# Designing a nanobody against GrlR

The target is GrlR, a bacterial negative regulator of type III secretion.

Target sequence: MLKGIYHVHFAANNNNFGEGLVVVDEGHVNGGDYGYLYQGRFDYYGNDIKATIEVKHYNGPPNSVIGPLKEFTLNLSGETTGDRFEIAGGIMNIPNMSIKISGKKVADLFE

Starting nanobody, numbered sequentially along its chain: EVQLVESGGGLVQAGGSLRLSCVASGIISGLGLMAWYRQPPGNERDWVATIAGSYIEYADSVKGRFTVSRDNAKNTLYLQMNSLEPEDTATYYCWDNQNQIWGQGTLVTVSS

Predicted starting complex, target first:
């Protein structure tokens, strides 16, 4: 199971890219970037994972990697490998948009 | 090649209404996320509204007064603007998020 602070890179099918940080602990995901909060969960199936991530605007103009949205939900699937994960999928109720997310652990959680 | 052409701008008195249209020409029809932005004179381009499938959202400054819609058969995005205020004076642009393109803009002037 993933545990730690992860640097994430996103690539959307509109040729936009972005990055942020997430904290992953006990299947819970909490993080963000300059403009958006990310909150949700990973569900594990061996090395396979599914993710449901709510993304909410909190700062600046609402310019997400997938477009000018204030709030949306990502439904993602993929796999973990050591200190990395790779997931991809779509945005709930938004057709023809997809996103790929790669994550790499950059720190342990503070205890 | 996708092109976006806005129309429907003009001069209107405060309290009035206008309906803007954005016609998309080319191959990409009725797809993905579309949005309206506006650029007030001397200012940055500001987000106004987004539509994608059943998702519709508005900037706080226009909520309740503006309505975005589209007709996929005509590849046309609409912005109905009611209860217009002088602060709504701007050049209005449509945005096709999938192709990352802007229209040329249509000027709306709201007089007091």
């Amino acid at each position: 199971m993933l545990k730690g602070i992860y640097h994430v890179h996103f690539a959307a099918n509109n040729n936009n890219f972005g990055e942020g940080l997430v904290v992953v602990d006990e299947g819970h995901v909490n993080g963000g970037d300059y403009g958006y909060l990310y909150q949700g969960r990973f569900d594990y199936y061996g090395n396979d994972i599914k993710a449901t991530i709510e993304v909410k605007h909190y700062n600046g103009p609402p310019n997400s990697v997938i477009g000018p949205l204030k709030e949306f939900t990502l439904n993602l699937s993929g796999e973990t490998t050591g200190d990395r994960f790779e997931i991809a999928g779509g945005i709930m109720n938004i057709p023809n948009m997809s996103i790929k997310i790669s994550g790499k652990k950059v720190a342990d959680l503070f205890e | 090649e996708v092109q976006l052409v806005e129309s429907g701008g003009g001069l209107v008195q405060a309290g009035g209404s206008l309906r803007l249209s954005c016609v998309a020409s080319g191959i990409i029809s009725g797809l993905g996320l579309m949005a309206w932005y506006r650029q007030p004179p001397g200012n940055e381009r500001d987000w106004v509204a987004t539509i994608a499938g059943s998702y519709i959202e508005y900037a706080d400054s226009v909520k309740g007064r503006f309505t975005v819609s589209r007709d996929n058969a005509k590849n046309t995005l609409y912005l109905q603007m009611n209860s217009l205020e002088p602060e709504d004076t701007a050049t209005y642009y449509c945005w096709d998020n999938q192709n990352q393109i802007w229209g040329q803009g249509t000027l709306v002037t709201v007089s007091s």

All structures and binding effects here come from a model, and none is an experimental result.

## 1. Positions 57 and 97

We begin with two nanobody mutations, Glu57→Tyr in CDR2 and Asn97→Phe in CDR3. Glu57 lies against the target's Lys70 and hydrogen-bonds to its backbone, while Asn97 bonds to the backbone of target Ile66.

Computed binding goes down sharply, and the model cannot place the nanobody reliably. Trading two polar contacts for bulky rings may be responsible. The starting design remains our template, the best design so far.

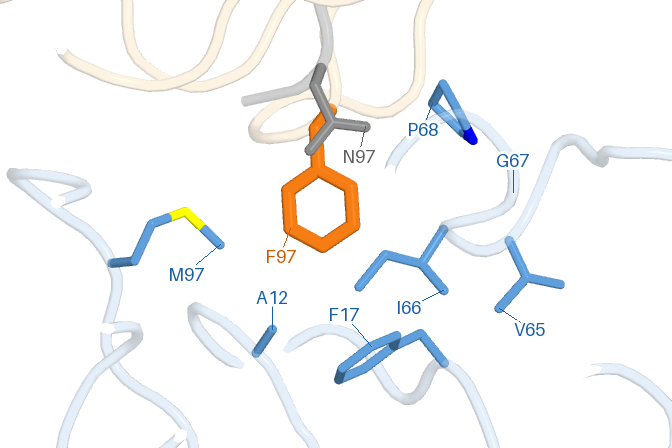
Asn97→Phe near target Ile66, Gly67 and Pro68, with the old side chain gray, the new one orange and target residues blue. Only one of the repeated predictions is pictured each time, with dashes for its possible hydrogen bonds; some don't hold up in repeat predictions, and the text doesn't count them.

## 2. Position 55

Next comes Tyr55→Thr in CDR2. The tyrosine rests on target Leu69 and Ile94 and bonds to the Lys70 backbone.

This variant is predicted to bind better and becomes the template. Threonine only grazes Leu69, but the nanobody's Thr50 and Glu57 now pack there, and Glu57 gains a bond to the target's Glu71 backbone. Removing the ring probably lets its neighbors settle closer.

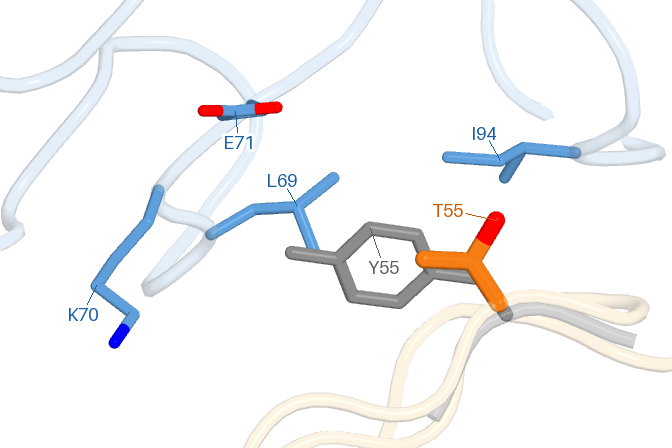
Tyr55→Thr beside target Leu69, Lys70, Glu71 and Ile94.

## 3. Positions 30 and 33

In CDR1, we pair Gly30→Asn with Leu33→Tyr. Gly30 just brushes target Asn96, and Leu33 sits on Pro68 and Leu69.

The pair is expected to enhance affinity, so both carry forward. Asn30 finds no lasting partner. Tyr33 bonds to the target's Ile66 backbone and covers Ile66 through Leu69, Ile94 and Met97, although the nanobody's Thr50 stops packing on Pro68. A ring suits this largely nonpolar patch, but we haven't separated the two mutations.

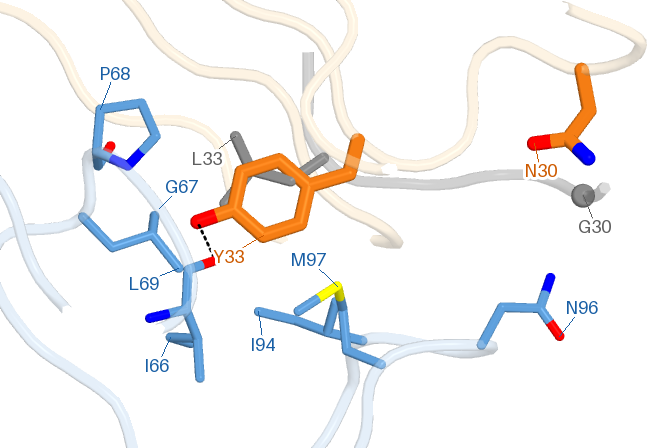
Leu33→Tyr and Gly30→Asn with target Ile66 through Leu69, Ile94, Asn96 and Met97.

## 4. Positions 33, 50 and 98

Now take Tyr33→Ser, Thr50→Phe and Gln98→Leu. Tyr33 covers that patch, Thr50 in CDR2 bonds to the target's Pro68 backbone and touches Leu69, and Gln98 in CDR3 skims Asn13, Asn14, Asn96 and Met97.

By the model, this variant is far less likely to bind, and its placement is uncertain. Serine may leave a gap, and phenylalanine cannot supply threonine's hydroxyl. We keep the template.

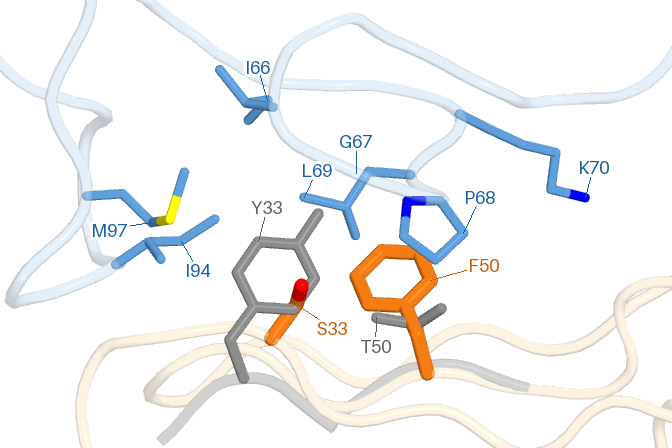
Tyr33→Ser and Thr50→Phe, laid onto the template's pose near target Ile66 through Lys70.

## 5. Position 57

Here is Glu57→Tyr by itself. The glutamate now lies along target Leu69 and Lys70, bonding to the backbones of Lys70 and Glu71.

Computed binding falls steeply, leaving no dependable pose. This mutation alone is enough, so the first variant tells us little about Phe97. A ring probably cannot reproduce the carboxylate's backbone bonds, or its attraction to the nearby lysine.

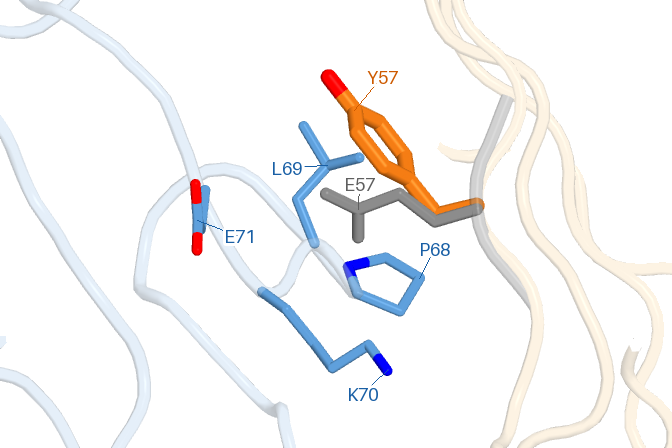
Glu57→Tyr, laid onto the template's pose beside target Leu69, Lys70 and Glu71.

## 6. Positions 33, 50 and 97

Consider Tyr33→Gly, Thr50→Arg and Asn97→Asp. Tyr33 and Asn97 both bond to the target's Ile66 backbone, and Thr50 to that of Pro68.

The combination is predicted to be very harmful, and no convincing complex forms. Any of them could matter: glycine removes the ring, arginine brings bulk and charge, and aspartate lacks asparagine's hydrogen-bond donor.

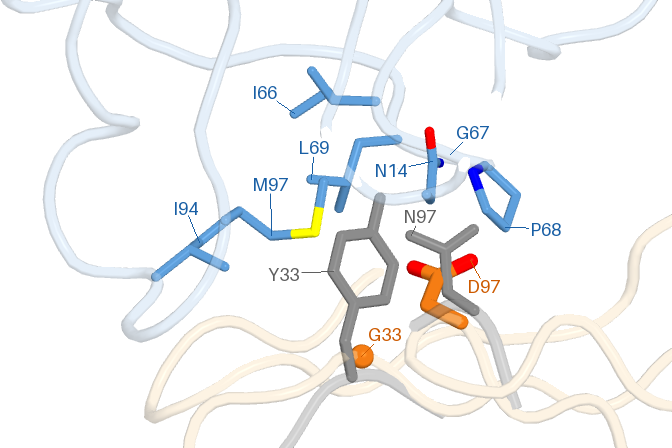
Tyr33→Gly and Asn97→Asp, laid onto the template's pose near target Asn14, Ile66 and Pro68.

## 7. Position 33

What about Tyr33→Met alone? The tyrosine provides both broad packing and its bond to target Ile66.

The swap is predicted to be harmless but no gain, so tyrosine stays. Methionine packs on target Ile66, Gly67, Leu69 and Ile94 without that bond. On the nanobody, Thr50 regains packing on Pro68, while Ser54 loses a backbone bond to target Asn93. Reaching across the patch apparently matters more than the hydroxyl.

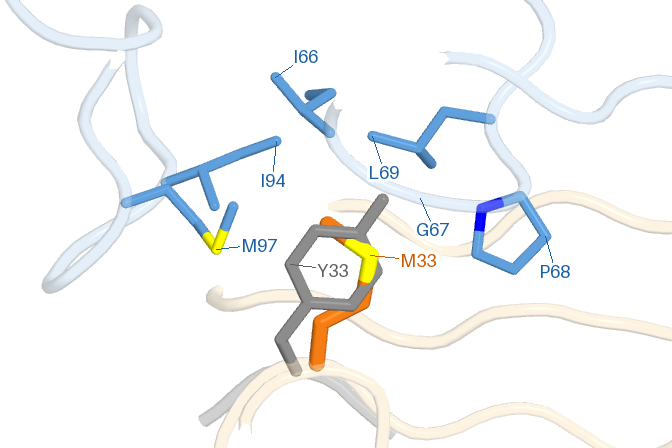
Tyr33→Met against target Ile66 through Leu69, Ile94 and Met97.

## 8. Position 53

We turn to Gly53→Ser in CDR2, where the glycine makes only glancing contact with target Asn93 and Pro95.

This small addition is expected to reduce affinity greatly, and the model finds no trustworthy pose. The contacts don't explain it. Perhaps space is tight, or the loop needs a backbone shape that glycine adopts most easily.

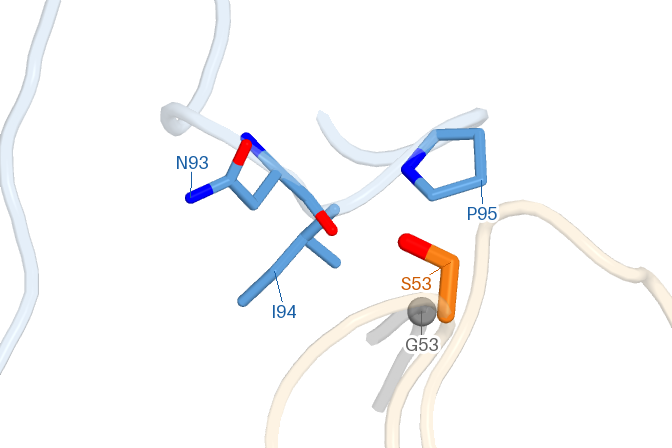
Gly53→Ser, laid onto the template's pose beside target Asn93, Ile94 and Pro95.

## 9. Positions 29, 98 and 100

This variant combines Ser29→Asp in CDR1 with Gln98→Met and Gln100→Lys in CDR3. Ser29 has no stable contact, Gln98 only skims the target, and Gln100 leans on target Asn14.

Computed binding goes up, and all three join the template. Asp29 still has no steady partner, but Met98 packs on target Asn96 and Met97. Lys100 keeps the Asn14 packing and bonds to Asn16 and the backbones of Asn14 and Asn15. The nanobody's Asn97 adds a backbone bond to Asn14. Lysine's long, flexible donor plausibly suits this oxygen-rich stretch, though no single mutation can take the credit.

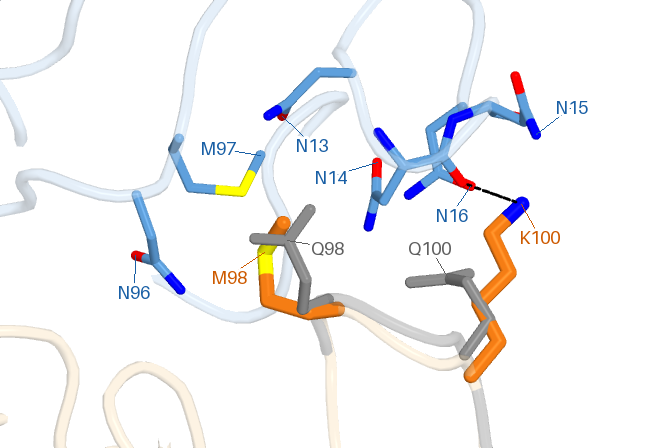
Gln98→Met and Gln100→Lys with target Asn13 through Asn16, Asn96 and Met97.

## 10. Positions 57, 58 and 100

Next are Glu57→Asp, Tyr58→Phe and Lys100→Phe. Glu57 bonds to the target's Lys70 and Glu71 backbones, Tyr58 in CDR2 bonds to Lys70 through its own backbone, and Lys100 engages Asn14 through Asn16.

The variant is predicted to bind much worse, with no settled placement. Aspartate keeps the charge but may be too short, and a phenylalanine side chain cannot make lysine's bonds.

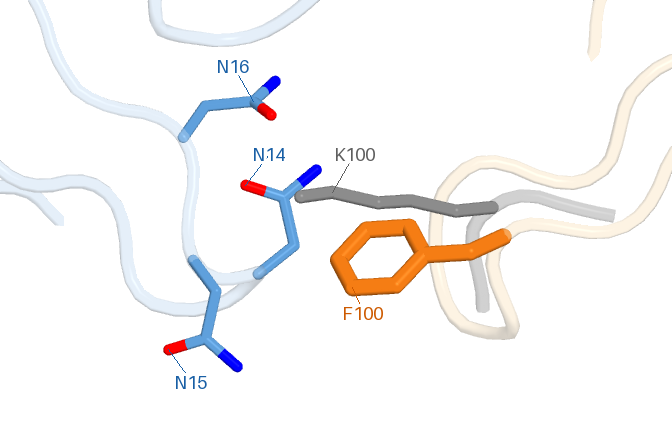
Lys100→Phe, laid onto the template's pose beside target Asn14, Asn15 and Asn16.

## 11. Positions 35, 50 and 53

Here we have Ala35→Met in CDR1, Thr50→Trp and Gly53→Gln. Ala35 grazes target Pro68, Thr50 bonds to that residue's backbone, and Gly53 brushes Asn93 through Pro95.

The model rates binding far less likely and offers no reliable complex. All three side chains grow, so crowding is plausible, and even serine was costly at 53.

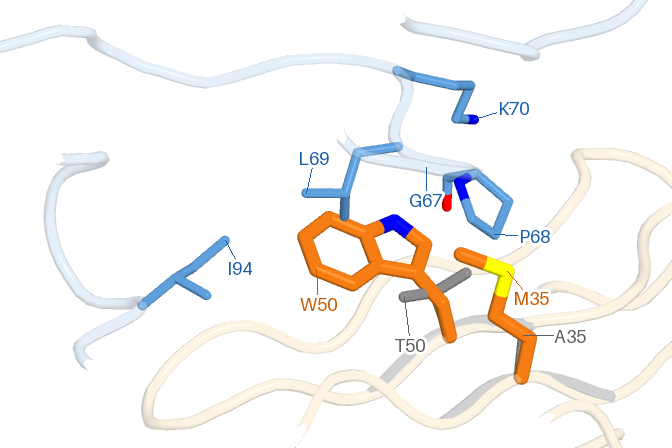
Thr50→Trp and Ala35→Met, laid onto the template's pose near target Gly67 through Lys70.

## 12. Positions 33 and 54

Now we pair Tyr33→Asp with Ser54→Val. Tyr33 spans the nonpolar patch, and Ser54 in CDR2 shares a backbone-to-backbone bond with target Asn93.

We see a large drop in computed binding and no credible pose. Burying a charge against the target's Leu69 and Ile94 should be costly, and valine might also distort CDR2.

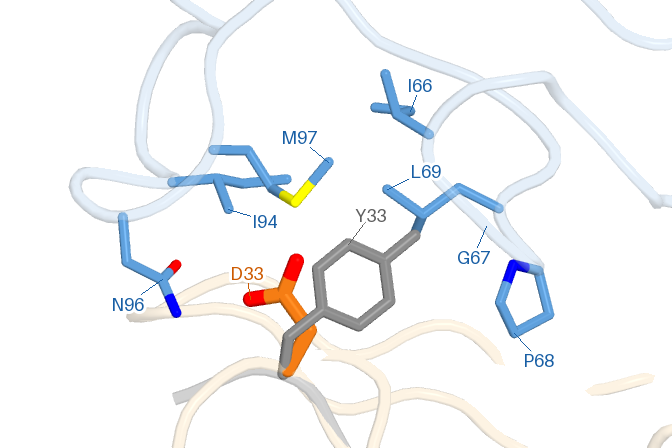
Tyr33→Asp, laid onto the template's pose near target Ile66, Leu69, Ile94 and Met97.

## 13. Positions 55, 97 and 98

Take Thr55→Val, Asn97→Gln and Met98→Thr. Thr55 lightly touches target Leu69 and Met92 through Ile94, Asn97 bonds to Asn14 and Ile66, and Met98 rests on Asn96 and Met97.

These mutations are expected to reduce affinity. Val55 packs on target Ile94, but Gln97 loses both bonds and just lies against Gly67. Thr98 has no steady contact, and Lys100 lets go of target Asn15. A loosened CDR3 probably outweighs the new packing.

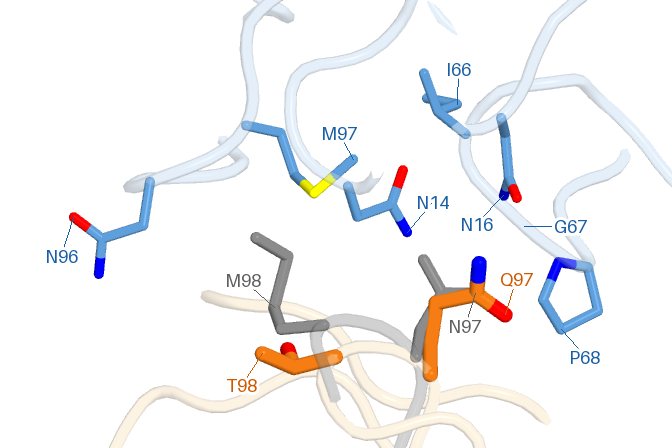
Asn97→Gln and Met98→Thr with target Asn14, Ile66, Gly67, Asn96 and Met97.

## 14. Positions 30 and 33

Back in CDR1, we have Asn30→Gly and Tyr33→Ile. Asn30 has no lasting contact, while Tyr33 bridges the target's Ile66 and Ile94 loops.

Together they are predicted to be strongly harmful. Gly30 has no steady partner either, and Ile33 packs only on target Ile94 and Met97. The nanobody's Thr50 regains packing on Pro68, but its framework Tyr37 loses that contact, and Ser54 and Asn97 lose their backbone bonds. Branched isoleucine may fit poorly, though glycine could contribute.

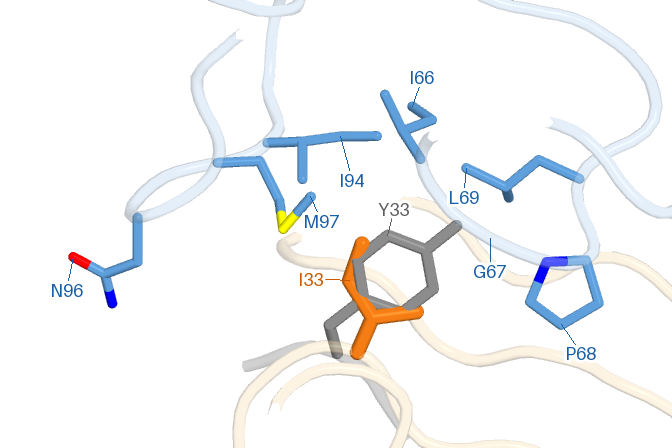
Tyr33→Ile with target Ile66 through Leu69, Ile94 and Met97.

## 15. Position 33

Tyr33→Val comes alone, replacing the ring that covers target Ile66 through Leu69, Ile94 and Met97.

This variant is predicted to bind worse. Valine merely grazes those residues and makes no bond to Ile66. The nanobody's Ala52 picks up Leu69, and Met98 trades target Met97 for Asn14. Valine seems too short, though size alone cannot explain why the isoleucine variant fares worse still.

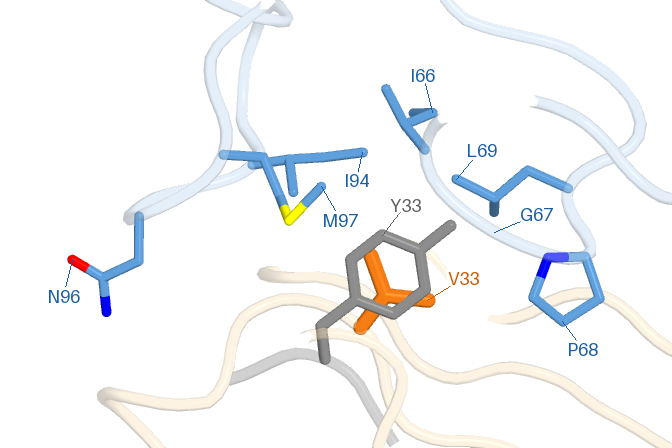
Tyr33→Val facing target Ile66 through Leu69, Ile94 and Met97.

## 16. Positions 50 and 52

In CDR2, consider Thr50→Ile and Ala52→Thr. Thr50 bonds to the target's Pro68 backbone and touches Leu69, while Ala52 sits on Ile94.

Computed binding goes far down, and the pose becomes uncertain. Isoleucine lacks the hydroxyl, and threonine may overfill alanine's space. We can't tell which matters more.

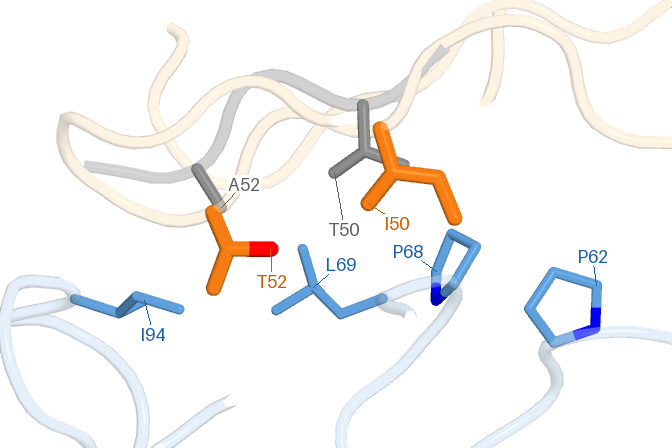
Ala52→Thr and Thr50→Ile, laid onto the template's pose near target Pro68, Leu69 and Ile94.

## 17. Positions 33 and 57

This variant pairs Tyr33→Thr with Glu57→Tyr. Tyr33 covers the nonpolar patch, and Glu57 bonds to the target's Lys70 and Glu71 backbones.

It is much less likely to bind, by the model, which cannot place it dependably. Tyr57 did that on its own, so we learn little about threonine.

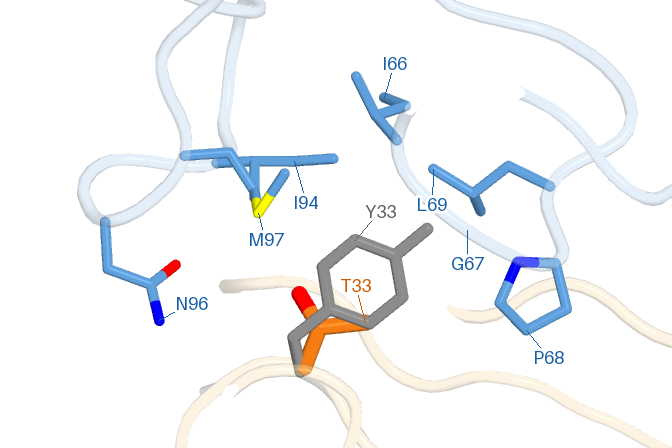
Tyr33→Thr, laid onto the template's pose near target Ile66 through Leu69 and Ile94.

## What this target wants

Our best design is variant 9, carrying Ser29→Asp, Gly30→Asn, Leu33→Tyr, Tyr55→Thr, Gln98→Met and Gln100→Lys. It is predicted to bind far better than the starting nanobody, with a confidently modelled interface.

Final sequence: EVQLVESGGGLVQAGGSLRLSCVASGIIDNLGYMAWYRQPPGNERDWVATIAGSTIEYADSVKGRFTVSRDNAKNTLYLQMNSLEPEDTATYYCWDNMNKIWGQGTLVTVSS

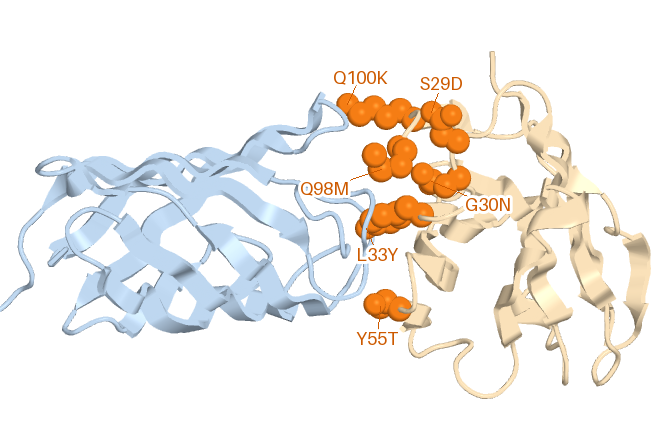
The whole final complex, with the target pale blue, the nanobody pale orange and side chains that differ from the start as orange spheres.

The predictions favor a nanobody wrapped around the target's Ile66 to Glu71 stretch. Position 33 needs a side chain that reaches across to target Ile94, with tyrosine and methionine about equal. The framework stays constant throughout: Tyr37 and Trp47 pack on target Pro68, and Asp60 forms a salt bridge with Lys70.

In CDR2, the model favors Thr50 and Glu57 to bond to the target's backbone, glycine at 53, and threonine over tyrosine at 55. In CDR3, it favors Asn97, Met98 and Lys100, supplying hydrogen bonds and packing around target Ile66, Asn14 through Asn16, Asn96 and Met97, although their effects are only seen in combination.

The clearest things to avoid are tyrosine at 57, serine at 53 and valine at 33. Other short or branched residues at 33, and larger ones at 50, also look unfavorable, but that evidence comes from variants with several mutations.